# Mutating a minibinder against an Acidianus exosome protein

The target is an exosome protein from Acidianus, possibly a single domain of it.

Target sequence: MKVSSISFTVFCYETEDKNKIVTSIISFLKDFREYVDIKELKLQGHYGDTIISIKYEIKGKMATSAAEALLSRLDTSDIIFLIGTLGERVDRSKLHLRLDKQKLVGEGKLTVKDGNDVIKVIISSNGGIDKIKEELKQIANRAMS

Starting binder sequence: SRLERVKEKTREYFRRYAKDDEEFLEELLEGLDEMTEEDLEFLELLLKAIKHAARKGDMEGLRKLMDFFAVYVRVRRAQ

Modelled complex:
């Protein structure tokens, strides 16, 4: 699997503790902390409230390792789900997946969740999505051995 | 055939672990009947995962796998 970048994007709403959200994501990325580029953008919500969009990005040589680390920490059932629905999650060379924001923040758990209030993850592949599918199968098979 | 053997074994697990939800069980069995050779690789992986969860007594994992199969069927029907 060759990955040119991996990014995580999350919204922090006015009622939420930004530091807790940031700490939860950085704790997951701790082995890659020195390679993470973090950018924040203040947005105005529908009712005039402030929403902070926080993007974490790893490019270059550590991106493949970070993507492998993410995929390896998912539950086997989530891996099977991603394999079975992979065609719905691929846009050219990019895999789009979503993680449960509240479970990561509250429990430190990486869980695939389609829908709202998620962490949006984009994995940009150099070698095409077929290699990501093979990596997912290998991860699942190792976990079930 | 290998496809039919995998399907039959998968039906055994569906009947055993979804027995208390008759509508869900019927949905799973109908979806499984629609599977073809194109689905065999995924079904083998799914069955392996179901067996693994059952051996560990992981009922939450078993239910998630069955729910995900229902989603897989819906995606396949849309193609």
């Amino acid at each position: 699997m060759k990955v040119s970048s991996i990014s995580f994007t999350v919204f922090c709403y006015e009622t939420e503790d930004k530091n807790k959200i940031v700490t939860s994501i950085i704790s997951f990325l701790k082995d890659f902390r020195e390679y993470v580029d973090i950018k924040e953008l203040k947005l105005q919500g529908h009712y005039g409230d402030t929403i902070i969009s926080i993007k974490y990005e790893i490019k270059g040589k550590m991106a493949t390792s970070a993507a492998e680390a993410l995929l390896s920490r998912l539950d086997t059932s989530d891996i099977i789900f991603l394999i079975g629905t992979l065609g719905e999650r691929v846009d050219r060379s990019k895999l789009h997946l979503r993680l449960d924001k509240q479970k990561l923040v509250g429990e430190g758990k990486l869980t695939v969740k389609d829908g709202n209030d998620v962490i949006k993850v984009i994995i940009s592949s150099n070698g095409g999505i077929d290699k990501i599918k093979e990596e997912l199968k290998q991860i699942a098979n190792r976990a079930m051995s | 055939s290998r496809l039919e053997r995998v399907k039959e074994k998968t039906r055994e697990y569906f009947r055993r672990y979804a027995k208390d939800d008759e509508e869900f069980l019927e949905e799973l069995l109908e979806g499984l009947d629609e599977m073809t050779e194109e689905d065999l690789e995924f079904l083998e992986l799914l069955l392996k995962a179901i067996k693994h969860a059952a051996r560990k007594g992981d009922m939450e994992g078993l239910r998630k796998l069955m729910d995900f199969f229902a989603v897989y069927v819906r995606v396949r029907r849309a193609q």

All structures and binding effects described here were computed, and none was measured.

## Trial 1: K48→M + L65→W

The pair K48→M + L65→W ranked far lower than the starting binder, which served as the parent sequence. K48, in the binder's helix 3, had hydrogen-bonded to target N141 and lain against M144. Methionine kept only the M144 contact. In helix 4, L65 had rested on target S77 and I80, and the larger tryptophan also reached T76.

Elsewhere, binder E41 gained a salt bridge to target K133, and binder F68 and V75 picked up target I80 and F81, respectively. However, binder A49 left target I80, H52 left M144, and K64 lost its hydrogen bond to S77. Such scattered changes suggest that the binder had shifted, perhaps to accommodate the tryptophan, though neither mutation was tested alone.

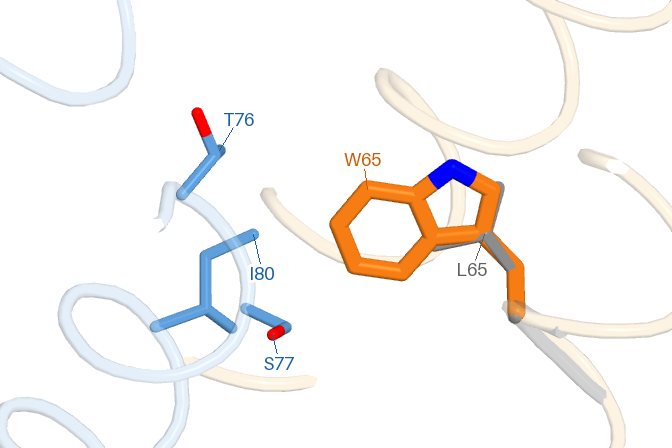
L65→W near target T76, S77 and I80, with the old binder overlaid on the new pose, the old side chain in gray, the new one in orange and target residues in blue. Throughout, dashed lines are the polar contacts of just the one model drawn; a bond that most other predictions lack is treated as absent in the text.

## Trial 2: L45→S + K64→R

With L45→S + K64→R, the calculation gave a large predicted loss and could not place the binder reliably. In the parent sequence, L45 of helix 3 had nestled against target I80 and I83. K64 of helix 4 had hydrogen-bonded to target S77 and formed a salt bridge with D78. Arginine preserves a positive charge, whereas serine offers little to cover two isoleucines. The loss of leucine was therefore the likelier cause, although the pairing left this unproven.

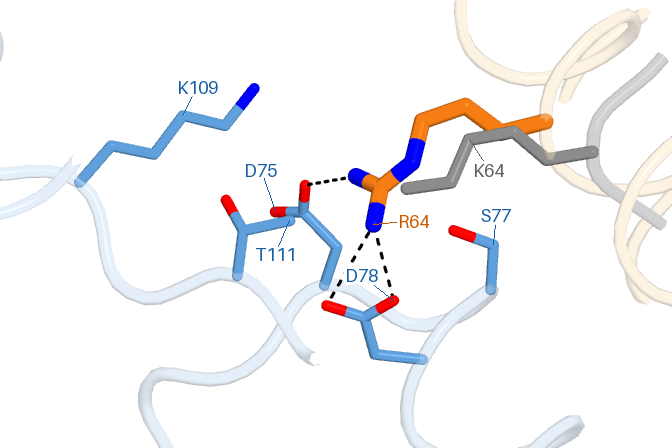
K64→R, shown with target D75, S77, D78, K109 and T111.

## Trial 3: K48→Y

K48→Y was strongly disfavored by the calculation. It replaced the flexible lysine that had reached target N141 and M144 with a broad, rigid ring. No dependable binding arrangement emerged, so the tyrosine's contacts were unknown. One plausible reading is that the ring could not fit where a slender chain had lain.

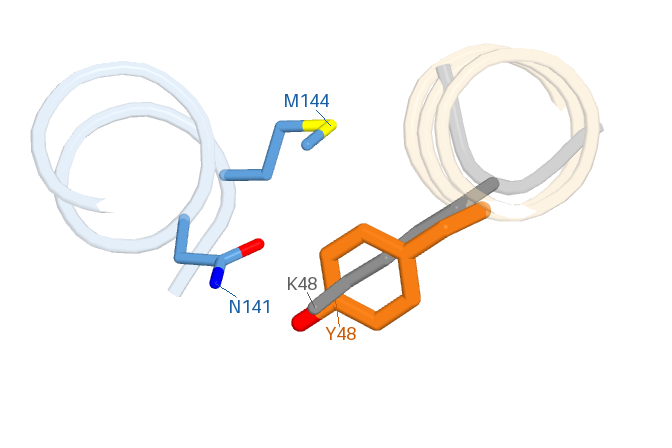
K48→Y beside target N141 and M144.

## Trial 4: A49→F + K64→Q

The combination A49→F + K64→Q ranked far below the parent sequence and left the binder's position uncertain. A49, in helix 3, had touched target I80 with just a methyl group, and phenylalanine may have been too large for that space. Glutamine at binder position 64 also removed the charge that had paired with target D78. Either mutation, or both, could have been responsible.

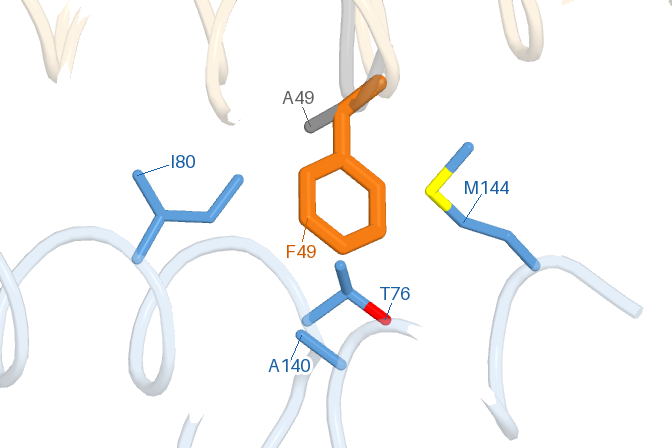
A49→F among target T76, I80, A140 and M144.

## Trial 5: L46→Y + A49→Y

A large predicted loss followed L46→Y + A49→Y, again without a trustworthy model of the complex. Both positions lie in helix 3, where L46 had only grazed target I80 and A49 had sat against it. Two designs with an aromatic residue at position 49 had now fared badly. That suggested limited room there, but each had carried a second mutation. The starting binder remained the parent sequence.

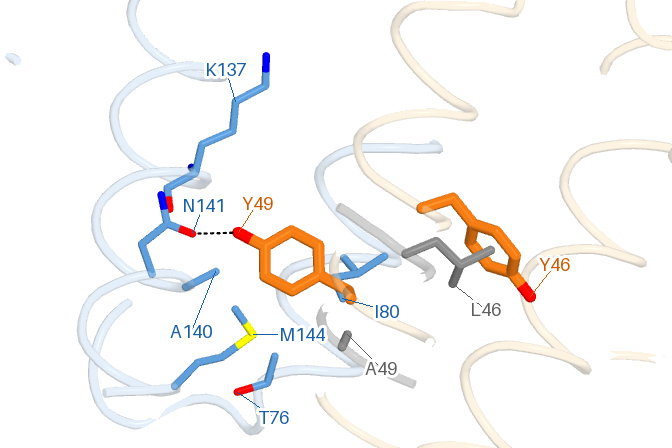
L46→Y + A49→Y, drawn with target T76, I80, K137, A140, N141 and M144.

## Trial 6: F42→N + F68→Y

The modelled interface deteriorated with F42→N + F68→Y. F42, in helix 3, had covered target I80 and G84, while the smaller, polar asparagine merely brushed I83. In helix 4, F68 had contacted target S77 and F81, and tyrosine instead lay against I80, F81 and G84. Binder K64 also lost its hydrogen bond to S77.

Glycine has no side chain, so it leaves a flat patch on a helix that an aromatic ring can cover. Taking F42 away from that patch probably hurt, even with tyrosine moving toward it, but the two effects could not be separated.

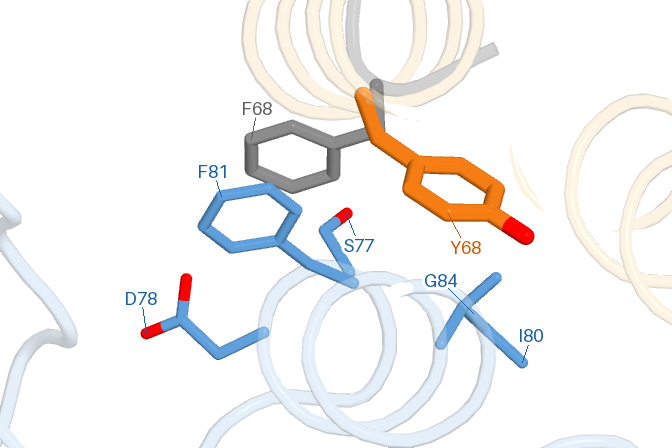
F68→Y with target S77, D78, I80, F81 and G84.

## Trial 7: L46→F + V75→I

L46→F + V75→I ranked higher than the parent sequence. In helix 3, phenylalanine at position 46 made only glancing contact with target I80, as leucine had. In helix 4, V75 had leaned on target E88, and isoleucine kept that contact while extending to T85.

Isoleucine retains valine's branched shape and adds a carbon, a modest way to fill space at the edge of an interface. The added contact offered an explanation, although F46 might also have helped, for example through packing within the binder. Both mutations were carried forward in the new parent sequence.

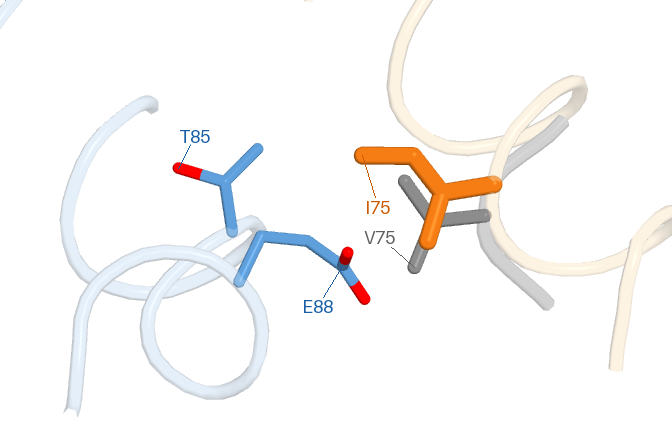
V75→I next to target T85 and E88.

## Trial 8: R76→K

R76→K left the ranking essentially unchanged. Neither arginine nor lysine at this helix 4 position held a consistent contact with the target in this comparison. Exchanging one long, positive side chain for another apparently altered little, and R76 was kept.

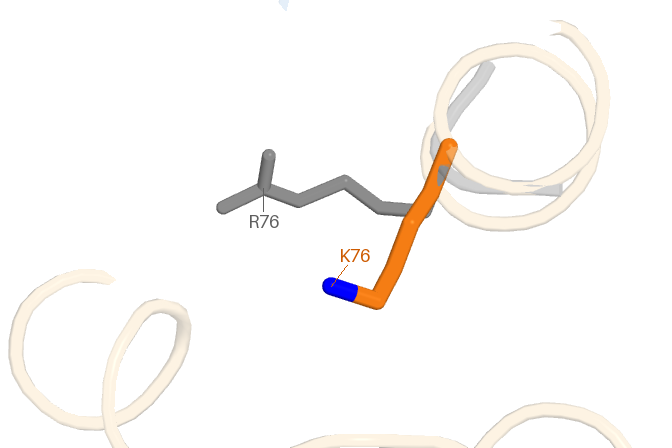
R76→K, with no target residue near enough to be drawn.

## Trial 9: F68→K

The calculation favored F68→K. Like the phenylalanine before it in helix 4, lysine lay against target S77 and F81. It also formed a salt bridge with target D78 and a hydrogen bond to the backbone of V112, in a loop.

Lysine has a hydrocarbon stem and a charged tip. Here the stem could apparently take over the ring's packing, while the tip reached polar partners that phenylalanine could not use. Nearby, binder Y72 gained contacts with target F81 and T85, and binder E41 gained a salt bridge with target K133. Binder A49 lost contact with target I80, as did binder K64 with target S77. K68 joined F46 and I75 in the parent sequence.

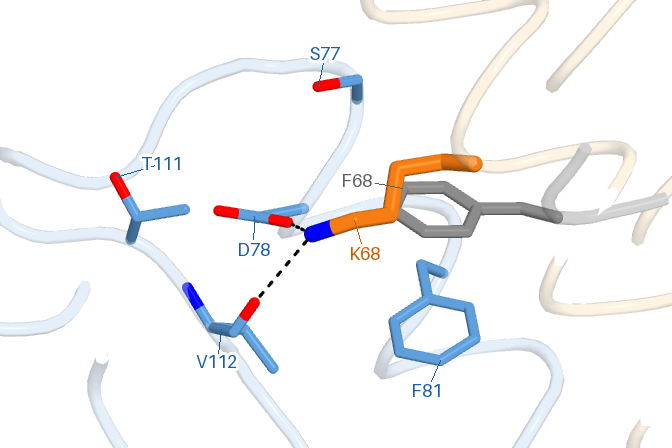
F68→K surrounded by target S77, D78, F81, T111 and V112.

## Trial 10: K48→R

K48→R produced no clear predicted gain or loss. Arginine reproduced both the hydrogen bond to target N141 and the contact with M144. Its long, flexible chain and hydrogen-bonding tip seemed to do the same job as lysine's, and the parent sequence kept K48.

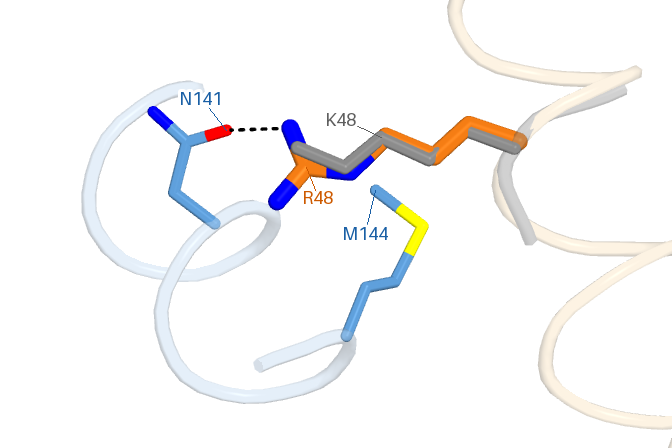
K48→R alongside target N141 and M144.

## Trial 11: Q79→H

The design with Q79→H ranked about level with the parent sequence. Q79, in the loop at the binder's C-terminus, had hydrogen-bonded to target E88, whereas histidine only skimmed that residue. An exposed hydrogen bond at a chain end competes with water, which may explain why its loss mattered so little. The mutation was not kept.

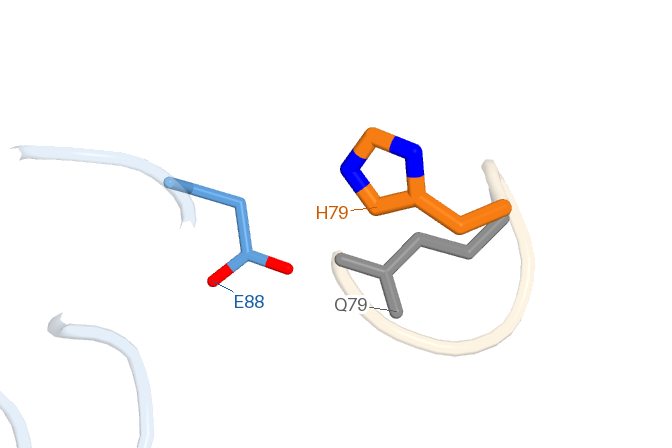
Q79→H near target E88.

## Trial 12: H52→N

With H52→N, the modelled interface was about as good as before. H52, in helix 3, had rested against target M144 and hydrogen-bonded to the backbone of A143 and M144. Asparagine retained the M144 contact without the hydrogen bonds. Those bonds, close to the end of the target chain, thus seemed to contribute little. H52 stayed in place.

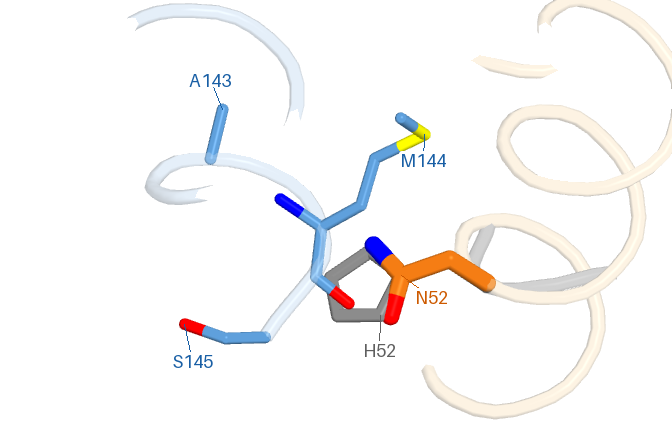
H52→N with target A143, M144 and S145.

## Trial 13: F46→I + Y72→P

F46→I + Y72→P brought a large predicted loss. Position 46 remained in marginal contact with target I80. The bigger change was in helix 4, where Y72 had spread across target F81, G84 and T85, and proline reached only T85. Binder I75 moved from target F81 to E88, while binder H52 and Q79 lost their hydrogen bonds to target A143 and E88, respectively.

Proline lacks the backbone NH needed for a helical hydrogen bond, so it may have distorted helix 4 as well as removing a broad ring. It was the more likely cause, though a cost from F46→I could not be excluded.

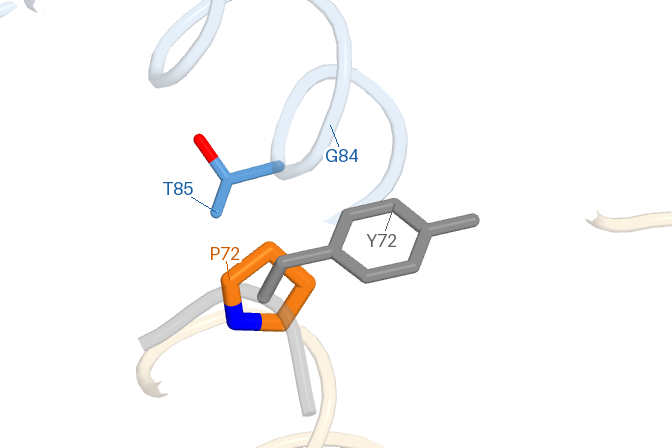
Y72→P by target G84 and T85, with the old binder superimposed on the new pose.

## Trial 14: G61→S + R74→E

The calculation was indifferent to G61→S + R74→E. Both positions belong to helix 4, and neither engaged the target persistently before or after mutation. That probably explains why even a charge reversal passed with little effect. Neither mutation was carried forward.

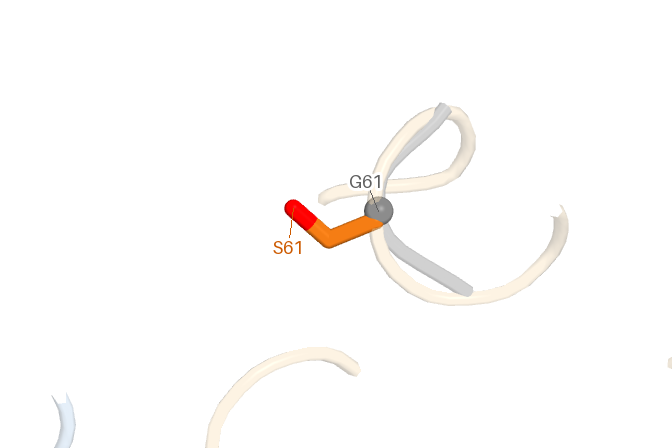
G61→S, which has no target residue close enough to show.

## Trial 15: K48→L

K48→L ranked roughly the same as the parent sequence. Leucine kept the contact with target M144 but could not hydrogen-bond to N141. In this background, then, the hydrogen bond appeared dispensable, and a nonpolar chain beside the methionine was enough.

This made the lost hydrogen bond a weak explanation for trial 1 and cast more suspicion on L65→W, although the parent sequence had changed since then. K48 was retained.

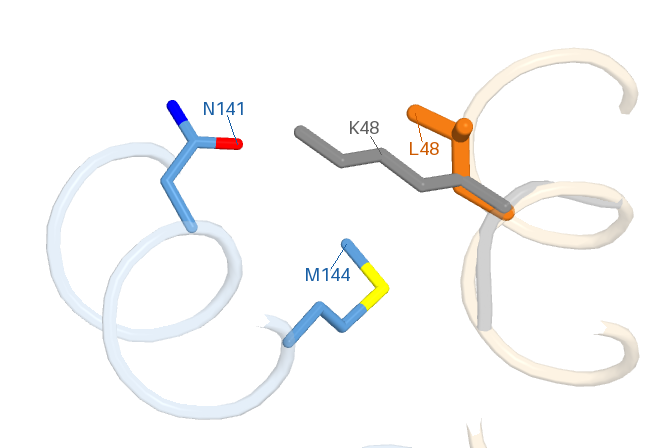
K48→L close to target N141 and M144.

## Trial 16: K68→L

K68→L was disfavored by the calculation. Leucine still contacted target S77 and F81, but the salt bridge to D78 and the hydrogen bond to the V112 backbone disappeared. Binder Y72 also lost target F81 and T85. Binder K64 picked up target S77 and D78, and binder I75 picked up target E88, without making up the difference.

Both phenylalanine and leucine had now ranked below lysine at position 68 in single-mutation comparisons. This supported the inference that the charged tip mattered, and K68 stayed.

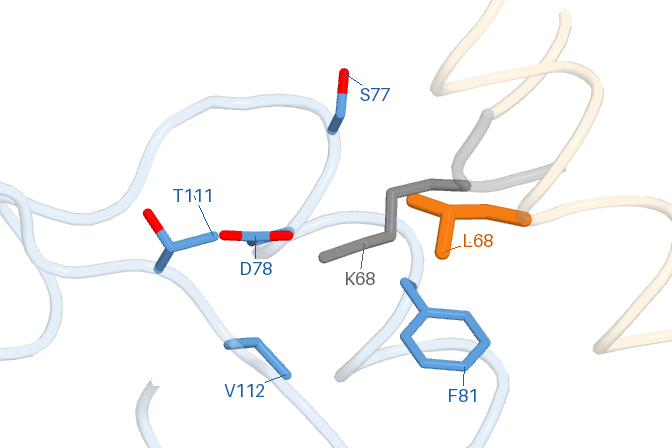
K68→L amid target S77, D78, F81, T111 and V112.

## Trial 17: H52→D + K64→R

The ranking hardly moved with H52→D + K64→R. Like asparagine earlier, aspartate at position 52 kept contact with target M144 but lost the backbone hydrogen bonds, while binder K56 gained one to target A143. In this parent sequence, K64 had formed a salt bridge with target D75. Arginine preserved it and lay more closely against that residue.

Neither mutation was adopted. The apparent tolerance of R64 pointed further toward L45→S as the problem in trial 2, allowing for the different backgrounds.

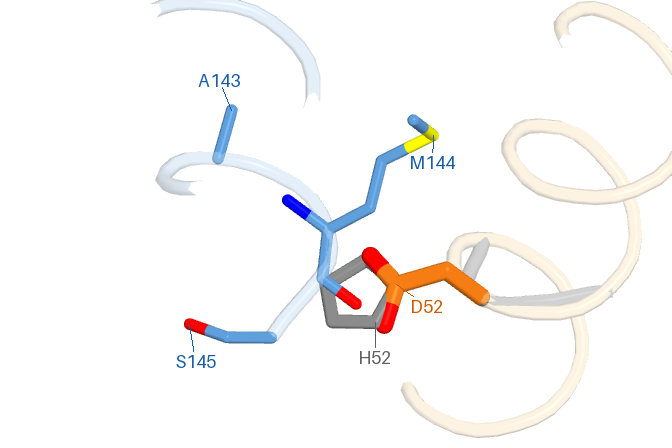
H52→D beside target A143, M144 and S145.

## The final design

The best design was the one from trial 9, carrying L46→F + F68→K + V75→I. It ranked far higher than the starting binder, and its interface was predicted with confidence.

Final binder sequence: SRLERVKEKTREYFRRYAKDDEEFLEELLEGLDEMTEEDLEFLELFLKAIKHAARKGDMEGLRKLMDKFAVYVRIRRAQ

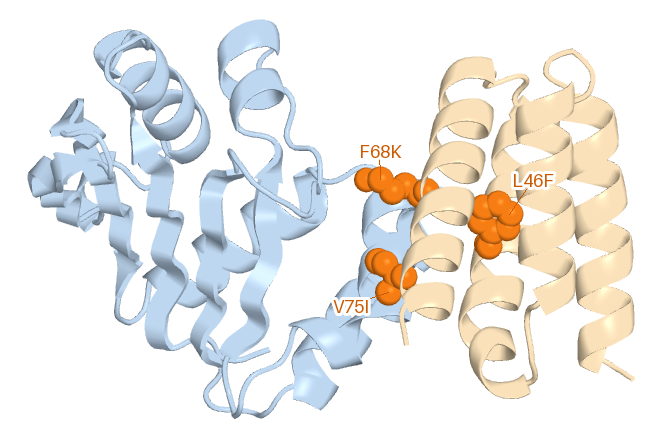
The whole final complex, with the target in pale blue, the binder in pale orange and the side chains that differ from the start as orange spheres.

## What this target wants from a binder

The predictions favored nonpolar coverage of the target helix bearing I80, F81, I83, G84 and T85. Binder F42 and L45 supplied it from helix 3. From helix 4, V71, Y72 and I75 gathered around target F81, with L65 against S77. The best design had aromatic rings at binder positions 42 and 72 and medium-sized aliphatic chains at 45, 65 and 75. F46 and I75 were favored as a pair.

The clearest single preference was lysine at binder position 68, where it combined packing on target F81 with polar bonds to D78 and the V112 backbone. Complementary charges flanked the patch, with binder K64 facing target D75, and binder E41 facing target K133 and K137. Beside target M144, binder position 48 accepted lysine, arginine or leucine, and position 52 tolerated smaller polar residues. The hydrogen bonds from positions 48, 52 and 79 appeared optional.

The calculation disfavored tyrosine at binder position 48 and purely nonpolar residues in place of K68. On the less certain evidence of paired mutations, it also argued against small polar residues at 42 or 45, aromatic rings at 49, tryptophan at 65 and proline at 72.